Client: How does a nanobody grip a helical surface where greasy side chains sit among charged ones? My target is a LysR family transcriptional regulator from Pseudomonas aeruginosa.

The target sequence is: MKTLGFSDDFDLYISVALTGSFSETGRVFEMPASSVMRRINNLEEKLETRLINRSTKKLVLTETGALFLKHARKISENINQARNEIKEHTSSAVGINLANK

The starting nanobody is: EVQLVESGGGLVEAGGSLRLSCVASGLTEDTISMAWFRQVPGQEREFVSHILLSVDRTYYADSVKGRFTISRDNAKNAMYLQMNELKPDDTAVYYCAAAEEGAPDLTRPELFAFWGQGTQVTVSS

Predicted structure:
């Protein structure tokens, strides 16, 4: 099952769609803007549709891009919530004896 | 309308710690980021840290990386800045800010639409 790698590409797409910027996404994800572009191109190839219209002065989502964004945001939020709950459980277990100092 | 209220500022000795809070109301799906900026009188607002809300990703100015941690409470619409190893150069008014969809550089204060009133942090030597 390879959903985690595909999930990271969702997060890149969400960031590009919401900021309108490959450069800002690259900054946040600590990778070159060209790498962000390439991974989104690969996502579009897997989905067999264009999500972002790159030919305008400003990045504009296609209709399928807007639909995909809605679903991707929900999926990403749920994954992040699950990770945060696991993190809190692990931190609570580790920190129990330290709180009694 | 988005409203932001900071708290937690104060006086602290160098090397100490302080935790700032920002409680937000009126956040919508158009709100993409929350951030901390700081300002020394007579200077422009300086980026400190932000979080990109939908993907829960954080970013820090080089001057605070490793010492400050931004986080949020999903249930309370609250954002926090944990500031450790404080230095006199960290003395400033700290502002909570929120950016809407389409802001292409989340380190620039002019691209943030909503601002809190600020909370003073003073680090004595």
């Amino acid at each position: 099952m390879k959903t985690l790698g595909f999930s990271d590409d969702f997060d890149l797409y969400i960031s590009v769609a919401l900021t309108g910027s490959f450069s800002e996404t690259g900054r946040v994800f600590e990778m070159p803007a060209s790498s962000v572009m390439r991974r989104i191109n690969n996502l579009e190839e897997k989905l067999e549709t264009r999500l972002i219209n790159r030919s305008t002065k400003k990045l504009v989502l296609t209709e399928t891009g807007a639909l995909f964004l809605k679903h991707a945001r929900k999926i990403s939020e749920n994954i992040n919530q699950a990770r945060n709950e696991i993190k809190e459980h692990t931190s609570s277990a580790v920190g129990i004896n330290l709180a009694n100092k | 309308e988005v409203q932001l209220v900071e708290s937690g500022g104060g006086l602290v000795e160098a090397g100490g710690s302080l935790r700032l809070s920002c409680v937000a109301s009126g956040l919508t799906e158009d709100t993409i980021s929350m951030a901390w900026f700081r300002q020394v009188p007579g200077q422009e607002r300086e980026f400190v840290s932000h979080i990109l809300l939908s993907v829960d990703r954080t970013y820090y100015a080089d001057s605070v990386k490793g010492r400050f941690t931004i986080s949020r409470d999903n249930a309370k619409n609250a954002m926090y800045l944990q500031m450790n190893e404080l230095k006199p150069d960290d003395t400033a008014v700290y502002y909570c800010a929120a950016a809407e969809e389409g802001a292409p550089d989340l380190t620039r204060p002019e691209l943030f639409a909503f601002w809190g009133q600020g909370t003073q942090v003073t680090v004595s030597s």

Consultant: It has to cover the nonpolar patches while leaving nearby charges with partners or water. Every structure here, and every gain, loss or tie, is a computed estimate rather than a measurement. Numbering runs sequentially along each chain, with no antibody scheme.

In the starting model, the binder's CDR2 loop lies against target Ile14, Ser15, Val28 and Phe29. CDR1 and CDR3 both reach target Leu18, and CDR3 also meets the charged Glu24 and Arg27. This is our initial working design.

Client: What does Glu101 to Pro do in CDR3?

Consultant: Predicted binding is about the same. The glutamate rests against target Leu18, whereas proline only grazes it. That suggests the glutamate contributes little, so it stays for want of a gain.

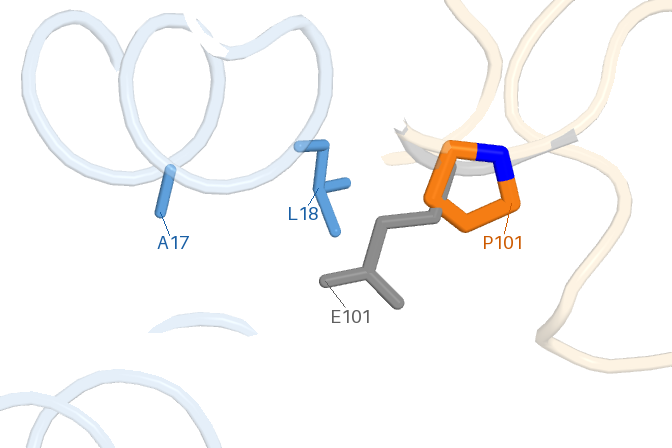
Glu101 to Pro near target Ala17 and Leu18, with the old side chain gray, the new one orange and target residues blue. In every panel, a dashed line is a polar contact in that particular model; only those that persist from model to model count as bonds in the text.

Client: And Val55 to Gln in CDR2?

Consultant: That is predicted to bind far worse. Valine sits against target Asp11 and Ile14, and with glutamine there is no reliable placement of the binder. A longer, polar side chain probably suits this partly hydrophobic spot poorly. We keep valine.

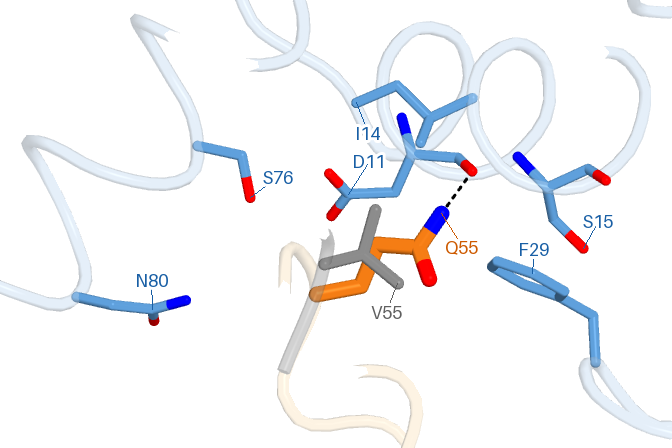
Val55 to Gln, with target residues including Asp11, Ile14 and Phe29.

Client: What about His50 to Val, at the start of CDR2?

Consultant: The calculation strongly disfavors it, so histidine stays. His50 only brushes target Glu24 and Val28, and the valine design has no dependable pose. Such light contacts don't explain the loss, though a polar ring may matter beside the target's charges.

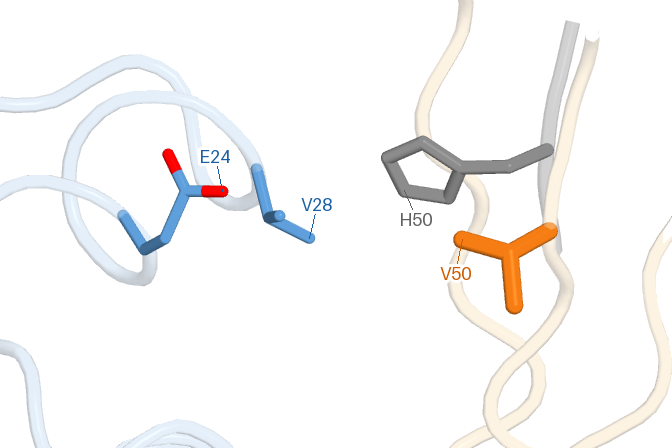
His50 to Val beside target Glu24 and Val28.

Client: Suppose we change Tyr59 to Gly in CDR2.

Consultant: Expect a much weaker binder. Tyrosine lies against target Arg27, while the glycine design cannot be placed with confidence. Glycine removes the side chain and also loosens the backbone, and either could contribute. The working design is unchanged.

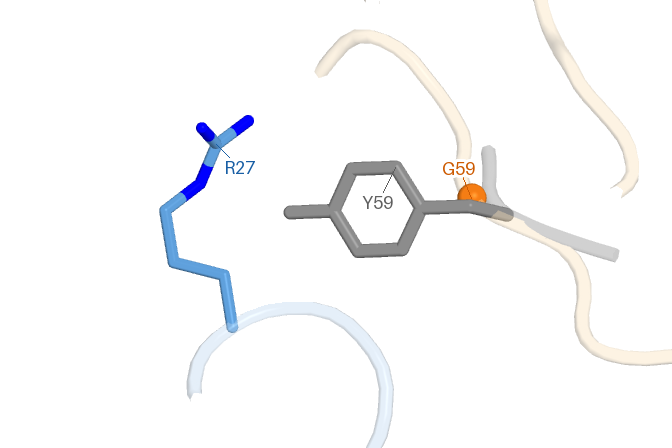
Tyr59 to Gly next to target Arg27.

Client: How does Gly102 to Gln fare in CDR3?

Consultant: The modelled interaction holds about level, and we stay with glycine. Both residues form a backbone-to-backbone hydrogen bond with target Leu18. Glutamine adds a bond to the backbone of target Ala17, but an exposed hydrogen bond often just replaces one with water.

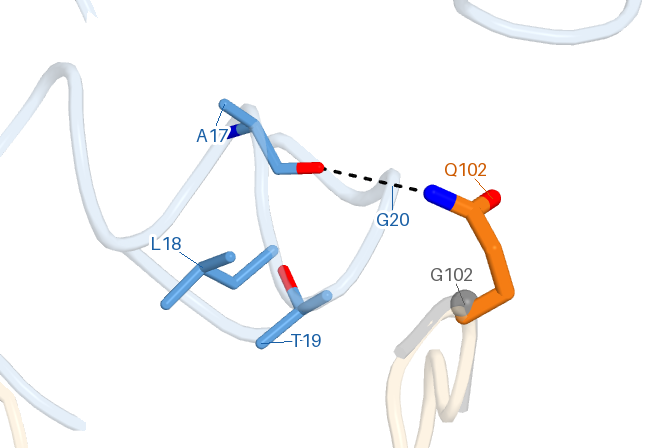
Gly102 to Gln alongside target Ala17, Leu18, Thr19 and Gly20.

Client: What if Glu29 to Trp in CDR1 comes with Asp56 to His in CDR2?

Consultant: The pair is expected to hurt, and neither edit is kept. Glu29 hydrogen-bonds through its backbone to target Arg73, and Asp56 lightly touches target Asn80. The new pose is too uncertain to show what replaces those contacts, and I can't separate the two edits.

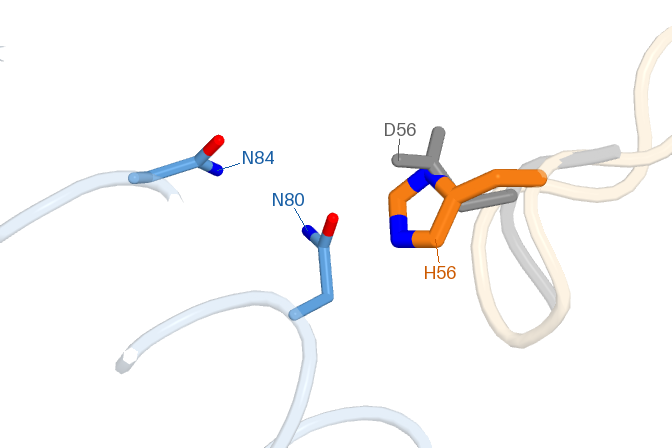
Asp56 to His near target Asn80 and Asn84.

Client: And Ile32 to Met in CDR1, with Thr107 to Ser in CDR3?

Consultant: Together they are predicted to bind much worse. Ile32 nestles against target Leu18 and Thr19, and Thr107 skims target Arg27. No trustworthy pose emerges afterward. Both edits remove a beta-branched side chain, which could loosen the fit, but either might be responsible. Both are dropped.

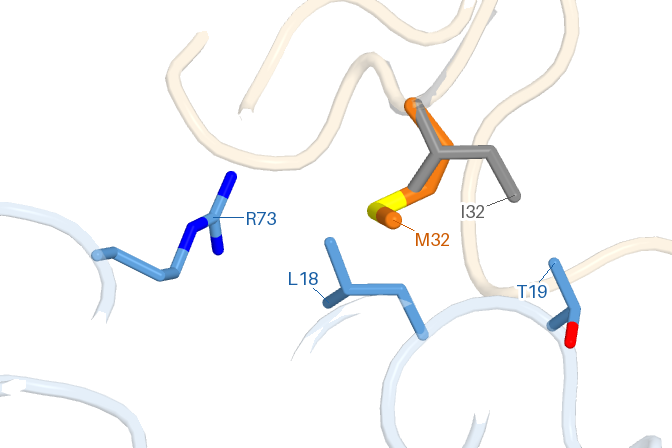
Ile32 to Met, overlaid on the earlier design's pose, with target Leu18, Thr19 and Arg73.

Client: What happens with Tyr59 to Ser plus Glu101 to Phe?

Consultant: This is predicted to bind better, and it becomes the working design. Phe101 lies on target Leu18, as the glutamate did, but an aromatic ring is a more natural partner for leucine. Ser59 only grazes target Arg27 and Val28, giving up the tyrosine's packing.

The contacts around target Arg27 also rearrange. Binder Asp105 loses its salt bridge to it, while His50 gains a hydrogen bond and Thr107 settles against it. Neither edit can take sole credit. Still, the tyrosine is dispensable in this combination, so the earlier glycine result may reflect backbone flexibility.

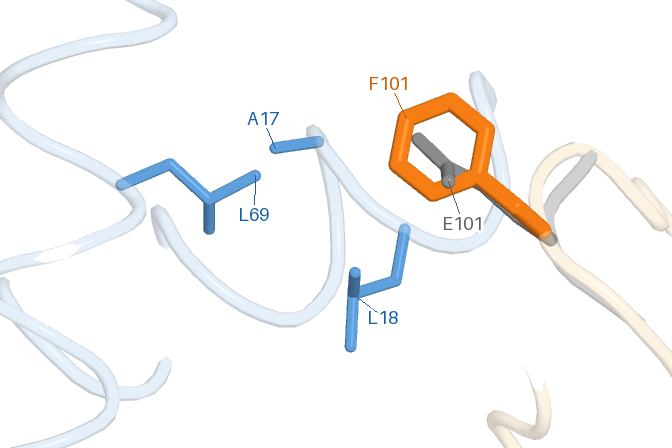
Glu101 to Phe with target Ala17, Leu18 and Leu69.

Client: From there, what does Leu52 to Ile do in CDR2?

Consultant: The modelled interaction gets weaker, so leucine stays. Leucine contacts target Ser15, whereas isoleucine contacts target Val28, and binder Ser59 picks up a hydrogen bond to target Arg27. Since the two side chains are similarly greasy, shape is the likely difference.

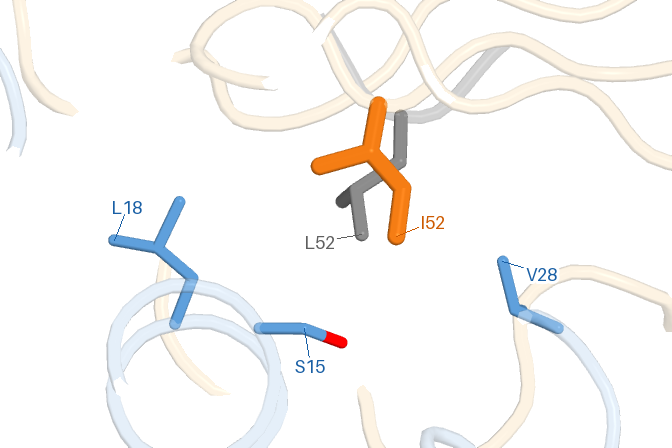
Leu52 to Ile among target Ser15, Leu18 and Val28.

Client: How about Asp105 to Leu in CDR3?

Consultant: It is expected to hurt badly, and we retain the aspartate. Asp105 sits near target Glu24, a like charge, yet replacing it leaves no credible pose. That contact doesn't explain the result. Perhaps aspartate supports the loop's shape or suits these charged surroundings better than leucine.

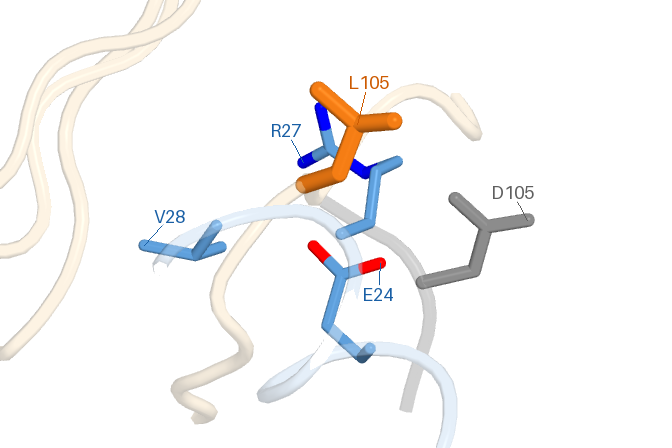
Asp105 to Leu, superimposed on the earlier design's pose, with target Glu24, Arg27 and Val28.

Client: What about Ser54 to Phe in CDR2, with Gly102 to Asn?

Consultant: The calculation disfavors this pair, and it isn't adopted. Ser54 hydrogen-bonds to target Arg73. Phenylalanine gives that up and presses against target Leu18, Arg73 and Glu77, keeping the backbone bond to target Ser76. Asn102 preserves the backbone bond to target Leu18, while binder Leu52 shifts from target Ser15 to Val28.

Glutamine was tolerated at 102, so I suspect the bulky ring between charged residues, though neither edit is isolated. The shift of Leu52 also echoes the isoleucine design.

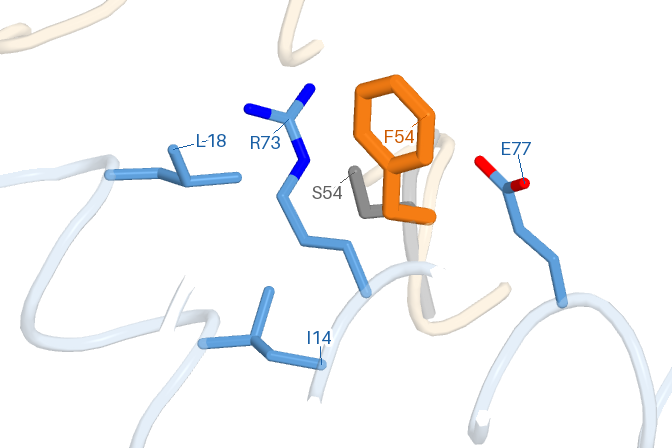
Ser54 to Phe with target Ile14, Leu18, Arg73 and Glu77.

Client: And Leu53 to Phe in CDR2?

Consultant: That is expected to be a stronger binder, so Phe53 joins Ser59 and Phe101 in the working design. Leucine has no consistent target contact, and phenylalanine only just reaches target Leu18. Its neighbor Ser54, however, now lies against target Glu77, hydrogen-bonds to it, and adds a backbone bond to target Asn80. I infer that the ring helps indirectly, by positioning the loop.

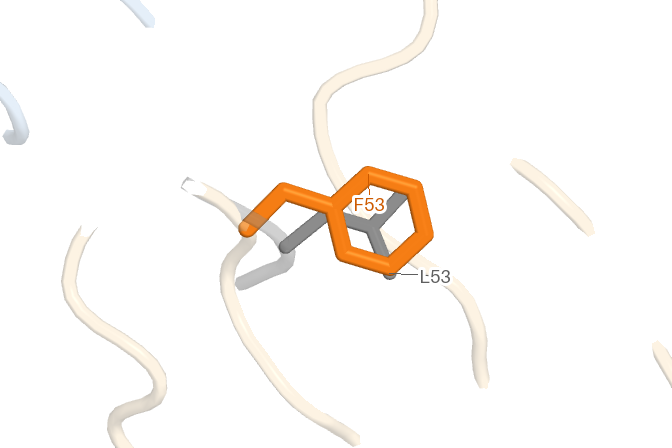
Leu53 to Phe, with no target residue close enough to be drawn.

Client: What do Asp56 to Gln and Thr107 to Asp do together?

Consultant: The modelled interaction gets far weaker, and both are set aside. In the working design Asp56 rests on target Asn80, and Thr107 makes only glancing contact with target Arg27. An aspartate might pair with that arginine, but the pose is too doubtful to tell. Either edit could cause the loss.

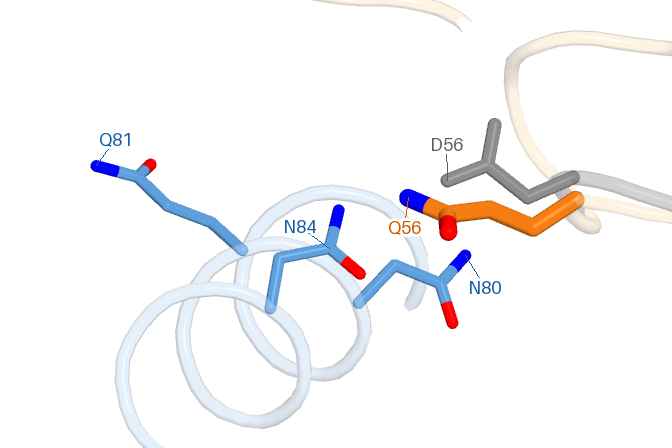
Asp56 to Gln, laid over the earlier design's pose, with target Asn80, Gln81 and Asn84.

Client: What about Leu52 to Gln with Asp105 to Gly?

Consultant: That design is strongly disfavored by the calculation, so the working design stands. Beforehand, Leu52 contacts target Ser15 and Asp105 is near target Glu24; afterward, the binder has no reliable position. Glutamine brings polarity to a largely greasy patch, and glycine could loosen CDR3. Both positions have already been sensitive to single edits.

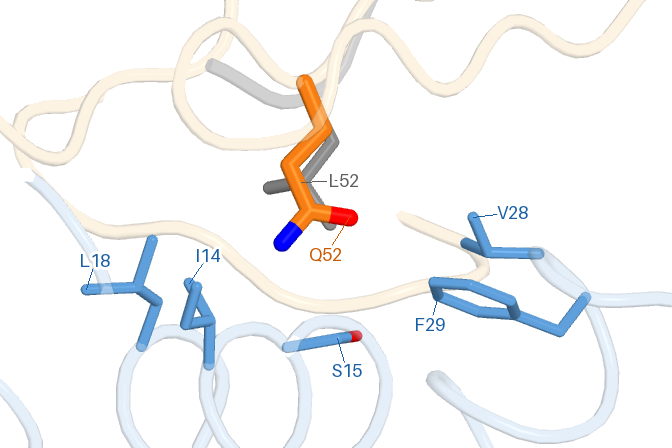
Leu52 to Gln, placed on the earlier design's pose, with target Ile14, Ser15, Leu18, Val28 and Phe29.

Client: And Leu52 to Gln with Gly102 to Phe?

Consultant: It is predicted to bind far worse, and neither edit goes forward. Without a dependable pose, I can't say whether the contact with target Ser15 or the backbone bond to target Leu18 survives. Gln52 is common to this design and the previous one, which makes it suspect, but a ring at 102 could also crowd the site.

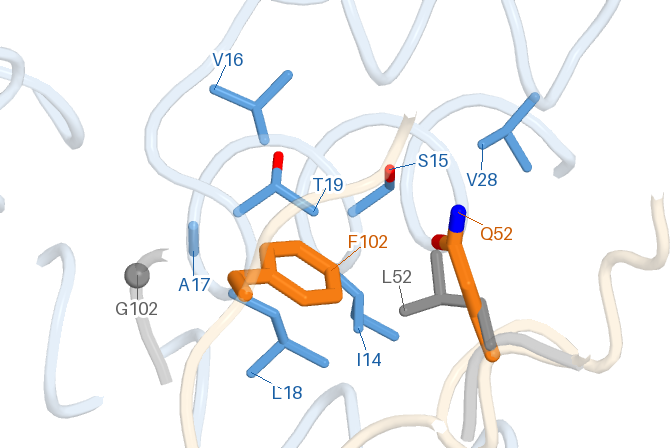
Gly102 to Phe and Leu52 to Gln, overlaid on the earlier design's pose, with target residues including Ser15, Ala17 and Leu18.

Client: What does Phe53 to Asn do?

Consultant: Expect a far weaker binder, so phenylalanine stays. The ring hardly touches target Leu18, yet the asparagine design cannot be confidently placed. Together with the leucine comparison, this suggests that hydrophobic bulk here supports CDR2.

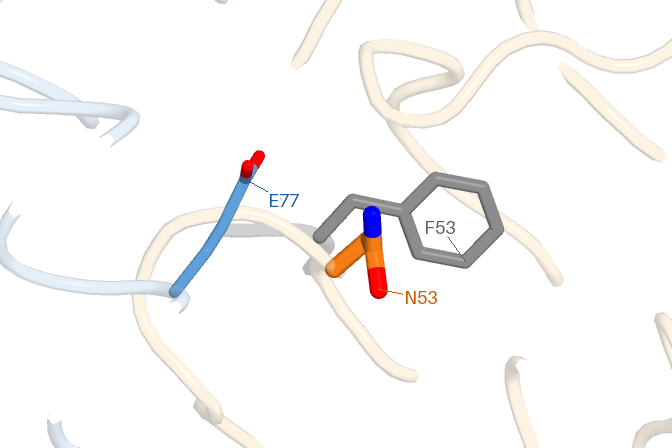
Phe53 to Asn near target Glu77.

Client: So which design comes out best overall?

Consultant: The one carrying Leu53 to Phe, Tyr59 to Ser and Glu101 to Phe. It is predicted to bind far better than the start, although its modelled interface is only moderately confident.

Its sequence is: EVQLVESGGGLVEAGGSLRLSCVASGLTEDTISMAWFRQVPGQEREFVSHILFSVDRTSYADSVKGRFTISRDNAKNAMYLQMNELKPDDTAVYYCAAAEFGAPDLTRPELFAFWGQGTQVTVSS

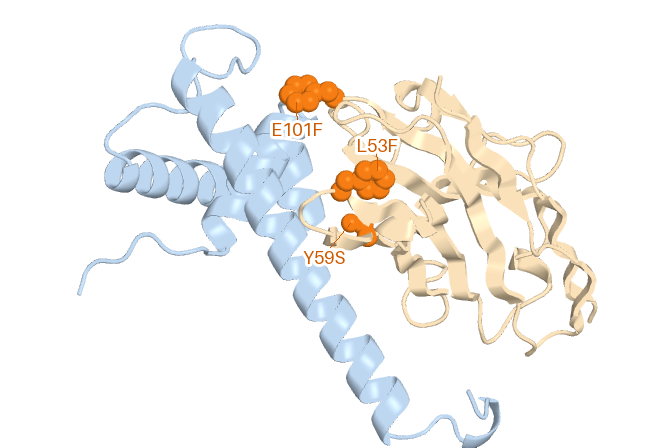
The whole final complex, with the target pale blue, the binder pale orange and side chains that differ from the start as orange spheres.

Client: What does this target want from a binder?

Consultant: The predictions favor well-fitted nonpolar side chains over its greasy surface. Binder Val55 covers target Ile14 and Phe29 beside Asp11, and Leu52 meets target Ser15. Ile32 and Phe101 share target Leu18, with Phe101 also reaching target Leu69 in the final model. Phe53 seems to support the loop from behind.

At the charged edges, they favor polar partners: a small Ser54 for target Arg73 and Glu77, and His50 for target Arg27. Binder Gly102 and Leu106 add backbone bonds to target Leu18 and Glu24. Arg57 lies across target Val28 and Phe29, though no edit tests it.

The calculations argue against glutamine at 55, asparagine at 53, isoleucine at 52, valine at 50 and glycine at 59. Paired edits also cast doubt on glutamine at 52 and a ring at 54. Finally, they favor keeping Asp105 despite the like charge nearby, so an awkward-looking contact is not reason enough to remove a residue.